User: The target is a gamma-glutamylcyclotransferase family protein from Endopterygota.

Target sequence: MLMLKGVTTKEMNLHKIFVYGTLKRNEPNHSWFAKNAEGYYKYIGDAKTVEKLPLIIATKYNVPFILKSPGNGTNIIGEVYEVDDKVFADLDILEEYPDFYTREQFDVTLLNGGSSVKVWIYVIQNFNPKLLNETYYESYSNSGSHGKPYDPRDASTLEELNA

Starting minibinder: QEDDDDSDDDDDDQRKELEKLLKRYERRLKRLRKKEKKHKGKGNVIAELLKRVIKRIEVRIQLIKAKMEELQ

All structures and binding effects here are predicted by computation rather than measured.

What do V45E, R52N and R56I do together?

Advisor: They are predicted to impair binding. In the parent sequence, Val45 touches target Lys35, Arg52 hydrogen-bonds to target Asn29, and Arg56 forms salt bridges with target Glu96 and Asp154. The mutant has no reliable pose, but removing positive charge beside those acids plausibly hurts.

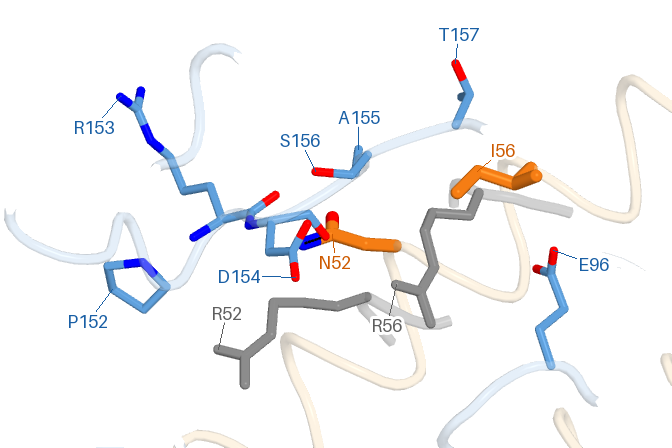
R56I and R52N near target Glu96, Pro152 and Asp154, with old side chains gray, new ones orange and target residues blue. Each close-up shows one of several predicted models, with close polar atoms joined by dashes; the text goes by what most predictions agree on, which may be fewer bonds.

User: What about R52N and R56I with I57Y?

Advisor: This mutant also comes out behind in the prediction. It loses the same arginines and enlarges binder residue 57, which only grazed target Glu96. Its placement is uncertain, so the tyrosine's role is unclear.

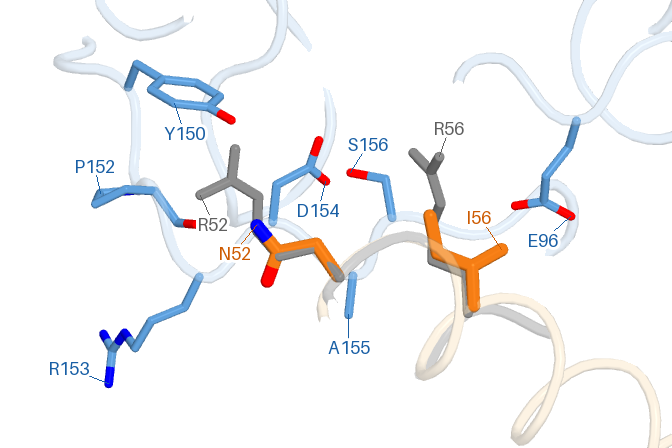
R56I and R52N overlaid on the parent pose, near target Glu96, Pro152 and Asp154.

User: And R28N with K38R?

Advisor: This is a far better predicted binder and becomes the parent sequence. On the binder's first helix, residue 28 trades a salt bridge with target Asp99 for packing against Ile93, while Arg38 pairs with target Glu38, where lysine had no steady partner. The binder shifts, bringing its Leu21 against target Asp99 and letting its Tyr25 hydrogen-bond to target Glu96. Either replacement could be responsible.

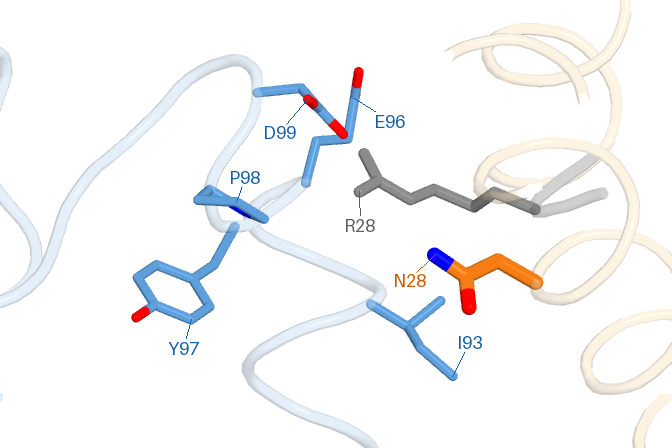
R28N near target Ile93, Glu96 and Asp99.

User: How do R38K, I46T and R60V fare?

Advisor: They are predicted to be very harmful, leaving no dependable pose. Binder Arg38 paired with target Glu38, Ile46 rested against target Lys35 and Asn36, and Arg60 engaged target Glu96 and the Ser156 backbone. Valine cannot supply Arg60's polar bonds.

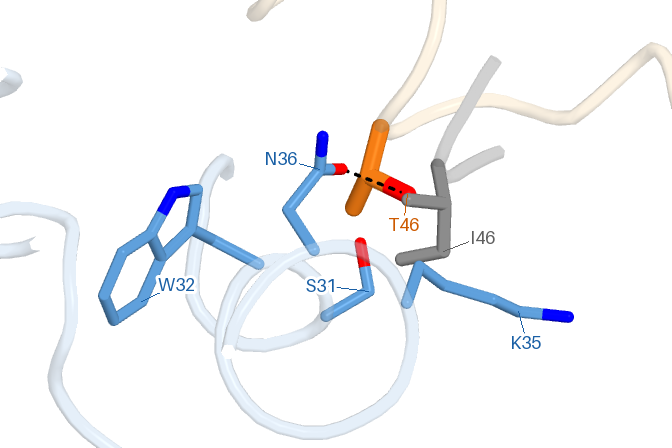
I46T near target Trp32, Lys35 and Asn36.

User: What about L21H, R52F and I57K?

Advisor: The mutant is a poorer predicted binder. Its Phe52 leaves target Pro152 for Trp32 and Leu94, and its Lys57 pairs with target Glu96 and Asp99. However, the pose moves: binder residues 21, 25 and 28 lose target Asp99, Glu96 and Ile93, respectively. These losses may outweigh the gains.

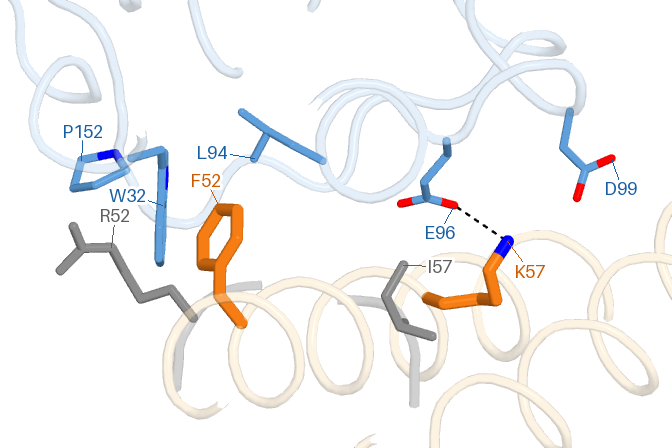
R52F and I57K near target Trp32, Leu94, Glu96 and Asp99.

User: And R24S, V45S and R52K?

Advisor: They are predicted to impair binding greatly. Binder Ser45 gains hydrogen bonds to target Glu38, but residue 24 loses its salt bridge to target Asp99, and residue 52 releases target Pro152. The shifted pose also separates binder Tyr25 from target Glu96.

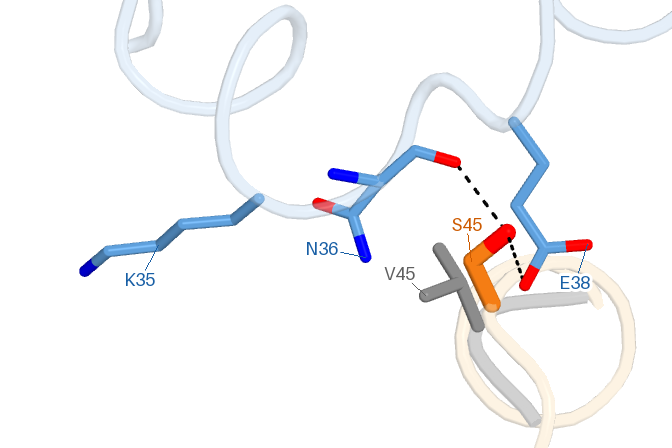
V45S near target Asn36 and Glu38, with the old binder overlaid on the new pose.

User: What happens with R24K and R38Q?

Advisor: This mutant comes out far behind in the prediction. Its Lys24 bonds to target Asp99's backbone instead of forming a salt bridge, and its neutral Gln38 loses target Glu38. The binder moves, suggesting that those charge pairs help position the first helix.

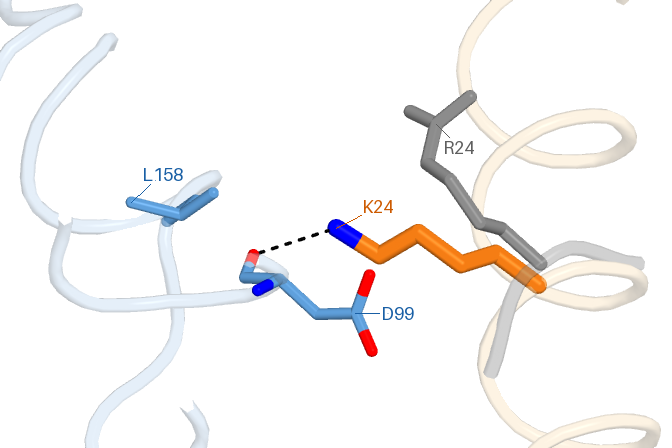
R24K near target Asp99 and Leu158, with the old binder overlaid on the new pose.

User: And Y25Q with R31L?

Advisor: The pair is predicted to be very harmful, with no reliable placement. Binder Tyr25 lay against target Glu96 and Asp99, and Arg31 against target Ile93. Glutamine can hydrogen-bond, but may not replace the ring's broad packing surface.

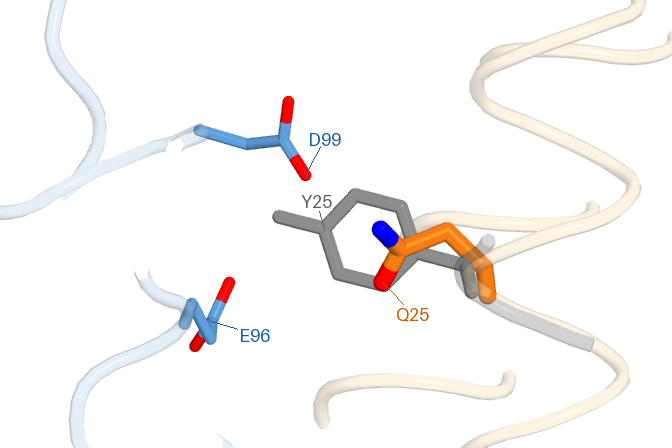
Y25Q overlaid on the parent pose, near target Glu96 and Asp99.

User: What about Y25L with N28H?

Advisor: This is a much poorer predicted binder, and its pose is unresolved. Binder Leu25 lacks the hydroxyl that bonded to target Glu96, while histidine may fit against target Ile93 less comfortably than Asn28.

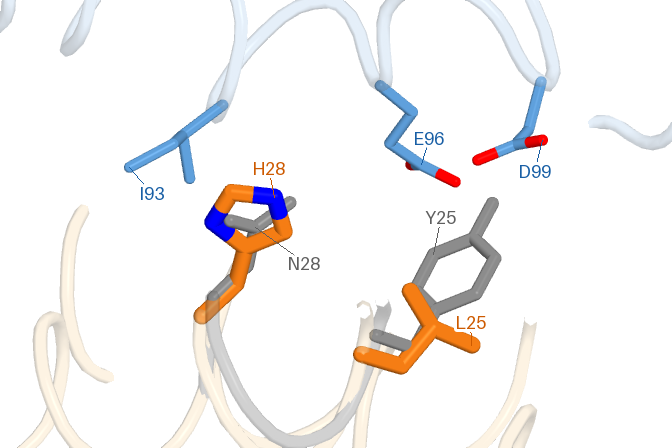
Y25L and N28H overlaid on the parent pose, near target Ile93, Glu96 and Asp99.

User: How about I46S, L50V and R60E?

Advisor: They are predicted to impair binding severely. No trustworthy pose emerges, but shrinking binder Ile46 and Leu50 probably weakens packing on target Lys35, Asn36 and Trp32. Binder Glu60 could also repel target Glu96, the arginine's former partner.

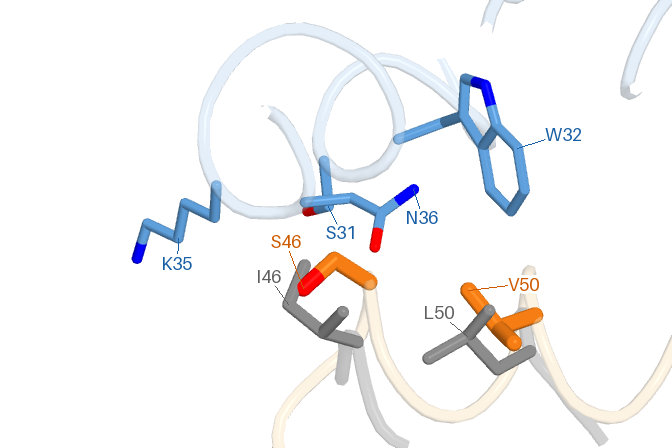
I46S and L50V overlaid on the parent pose, near target Trp32, Lys35 and Asn36.

User: And R31K, L49I and R56I?

Advisor: The mutant falls far behind in the prediction. Its Lys31 still touches target Ile93, and its Ile49 target Trp32. Binder Ile56, however, merely rests on target Asp154, giving up arginine's bonds to Glu96 and the Leu94 backbone. That seems the likeliest cost, though binder Leu32 and Leu50 also leave target Trp32.

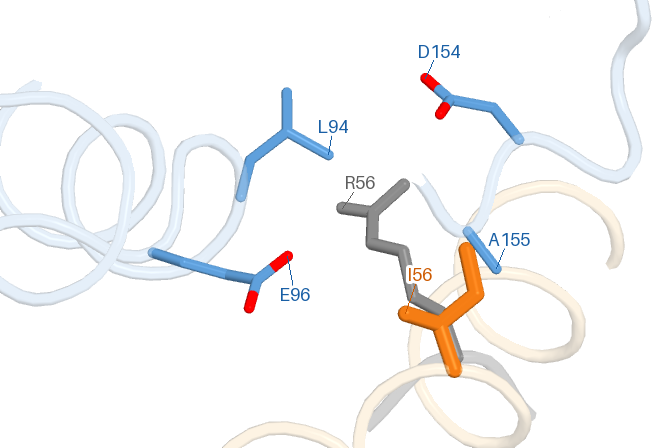
R56I near target Leu94, Glu96 and Asp154.

User: What do Y25H and H39N do?

Advisor: They make a much poorer predicted binder. Its His25 loses tyrosine's contacts with target Glu96 and Asp99, while residue 39 stays peripheral. Binder Leu32 and Leu50 again come off target Trp32, so the disruption extends beyond the replacements.

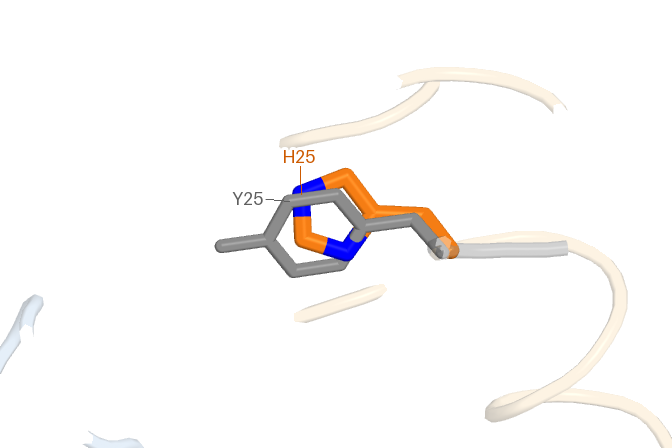
Y25H, with the old binder overlaid on the new pose and no target residue close enough to draw.

User: And R56Y with R60K?

Advisor: These replacements are predicted to be very harmful, and the placement becomes uncertain. Both binder arginines paired with target Glu96 while hydrogen-bonding to the target backbone. Tyrosine lacks the charge, and lysine may not reproduce the reach of arginine's branched tip.

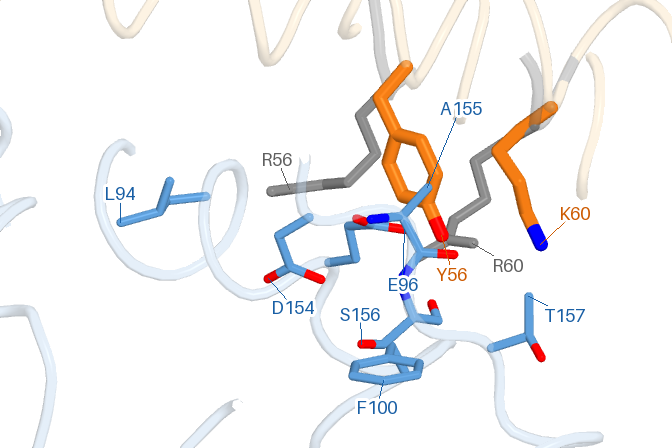
R56Y and R60K overlaid on the parent pose, near target Leu94, Glu96 and Ser156.

User: What about N28M with R60Y?

Advisor: In the prediction, this mutant comes out far behind, without a settled pose. Binder Met28 might still touch target Ile93, but Tyr60 cannot keep the salt bridge to target Glu96, a plausible cause.

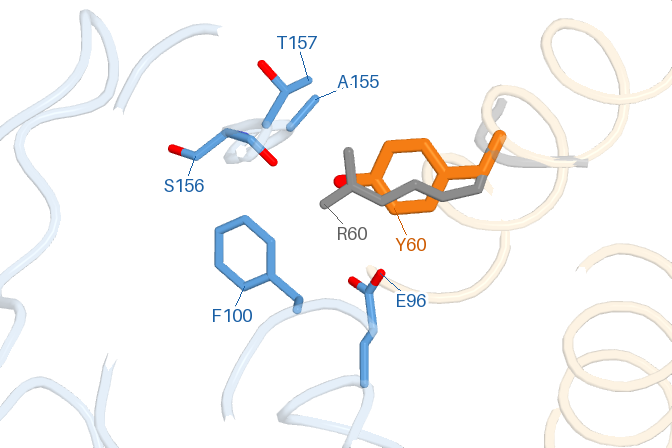
R60Y overlaid on the parent pose, near target Glu96, Phe100 and Ser156.

User: How do R38N and L49R fare?

Advisor: They are predicted to impair binding sharply. Binder Asn38 lacks the charge to pair with target Glu38, and Arg49 puts a charge where leucine packed against target Asn29 and Trp32. With no reliable pose, both explanations are tentative.

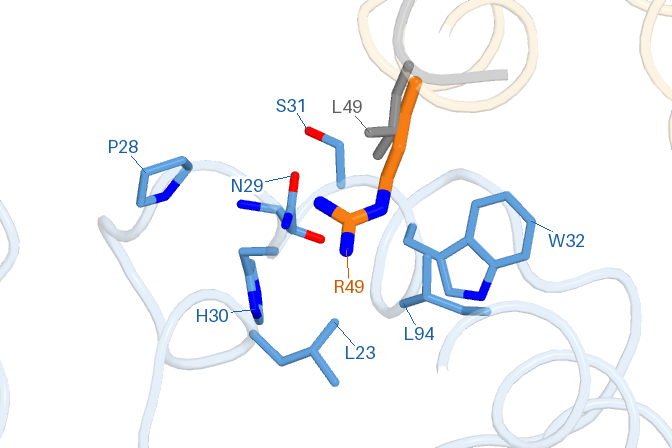
L49R overlaid on the parent pose, near target Asn29 and Trp32.

User: And Y25R, N28L and L49P?

Advisor: This is a far poorer predicted binder. Its Arg25 forms salt bridges with target Glu96 and Asp99, and its Leu28 still meets target Ile93. Binder Pro49 touches target Ser31 and Trp32, but proline may distort the second helix. Binder Leu32 also loses target Trp32, and Ile46 loses target Asn36.

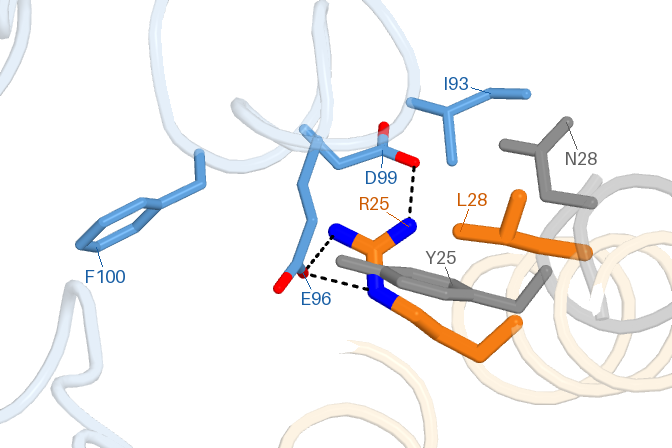
Y25R and N28L near target Ile93, Glu96 and Asp99.

User: What about I46V with I57L?

Advisor: The pair is predicted to be very harmful. Binder residue 46 swaps target Asn36 for Trp32, residues 57 and 25 lose target Glu96, and Asn28 loses target Ile93. The contacts do not explain why such mild replacements spread so far.

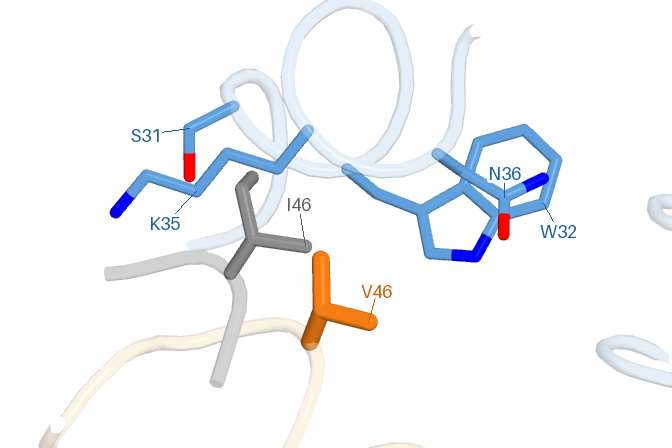
I46V near target Trp32, Lys35 and Asn36.

User: And H39M, L49I and R52N?

Advisor: This mutant comes out ahead in the prediction and becomes the parent sequence. Its Met39 lies against target Asn36 and Glu38, which histidine only brushed. Its Ile49 adds target Ser31 to Asn29 and Trp32, and its Asn52 keeps the hydrogen bond to target Pro152's backbone. Closer packing may explain the gain, though no replacement is isolated. L49I and R52N previously fell behind only alongside R56I, which casts further suspicion on losing Arg56.

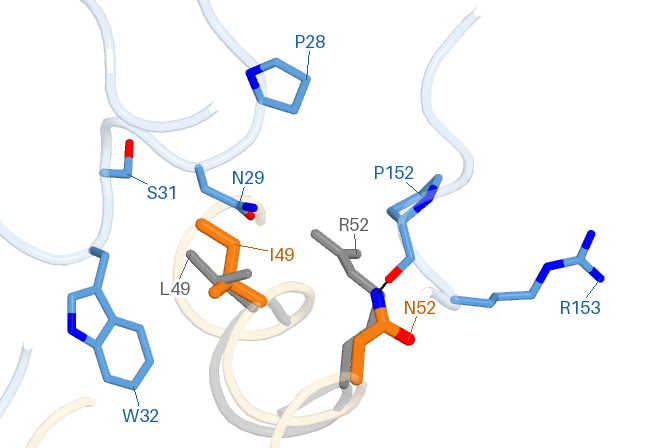
L49I and R52N near target Asn29, Ser31, Trp32 and Pro152.

User: Which design is best overall?

Advisor: The one carrying R28N, K38R, H39M, L49I and R52N is a far better predicted binder than the start, with a confidently modelled interface.

Final sequence: QEDDDDSDDDDDDQRKELEKLLKRYERNLKRLRKKEKRMKGKGNVIAEILKNVIKRIEVRIQLIKAKMEELQ

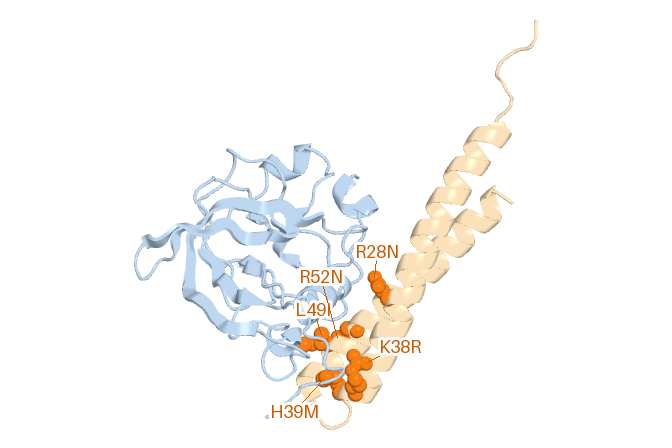
The final complex, with the target pale blue, the binder pale orange and side chains that differ from the start as orange spheres.

User: What does this target want from a binder?

Advisor: The predictions favor positive charge facing its acids: binder Arg56 and Arg60 at target Glu96, Arg24 at target Asp99, Arg38 at target Glu38, and Lys35 at target Glu38 and Asp90. They also favor binder Tyr25, whose ring packs while its hydroxyl bonds to target Glu96.

Target Trp32 suits a hydrophobic cluster of binder Leu32, Ile46, Ile49 and Leu50. Around it, binder Asn28 and Arg31 cover target Ile93, Met39 meets target Asn36, and Asn52 donates a hydrogen bond to target Pro152.

Because the replacements come in groups, individual roles remain inferences. Still, the predictions argue against replacing binder Tyr25 or the salt-bridging arginines, shrinking the hydrophobic cluster, or putting charge or proline at position 49.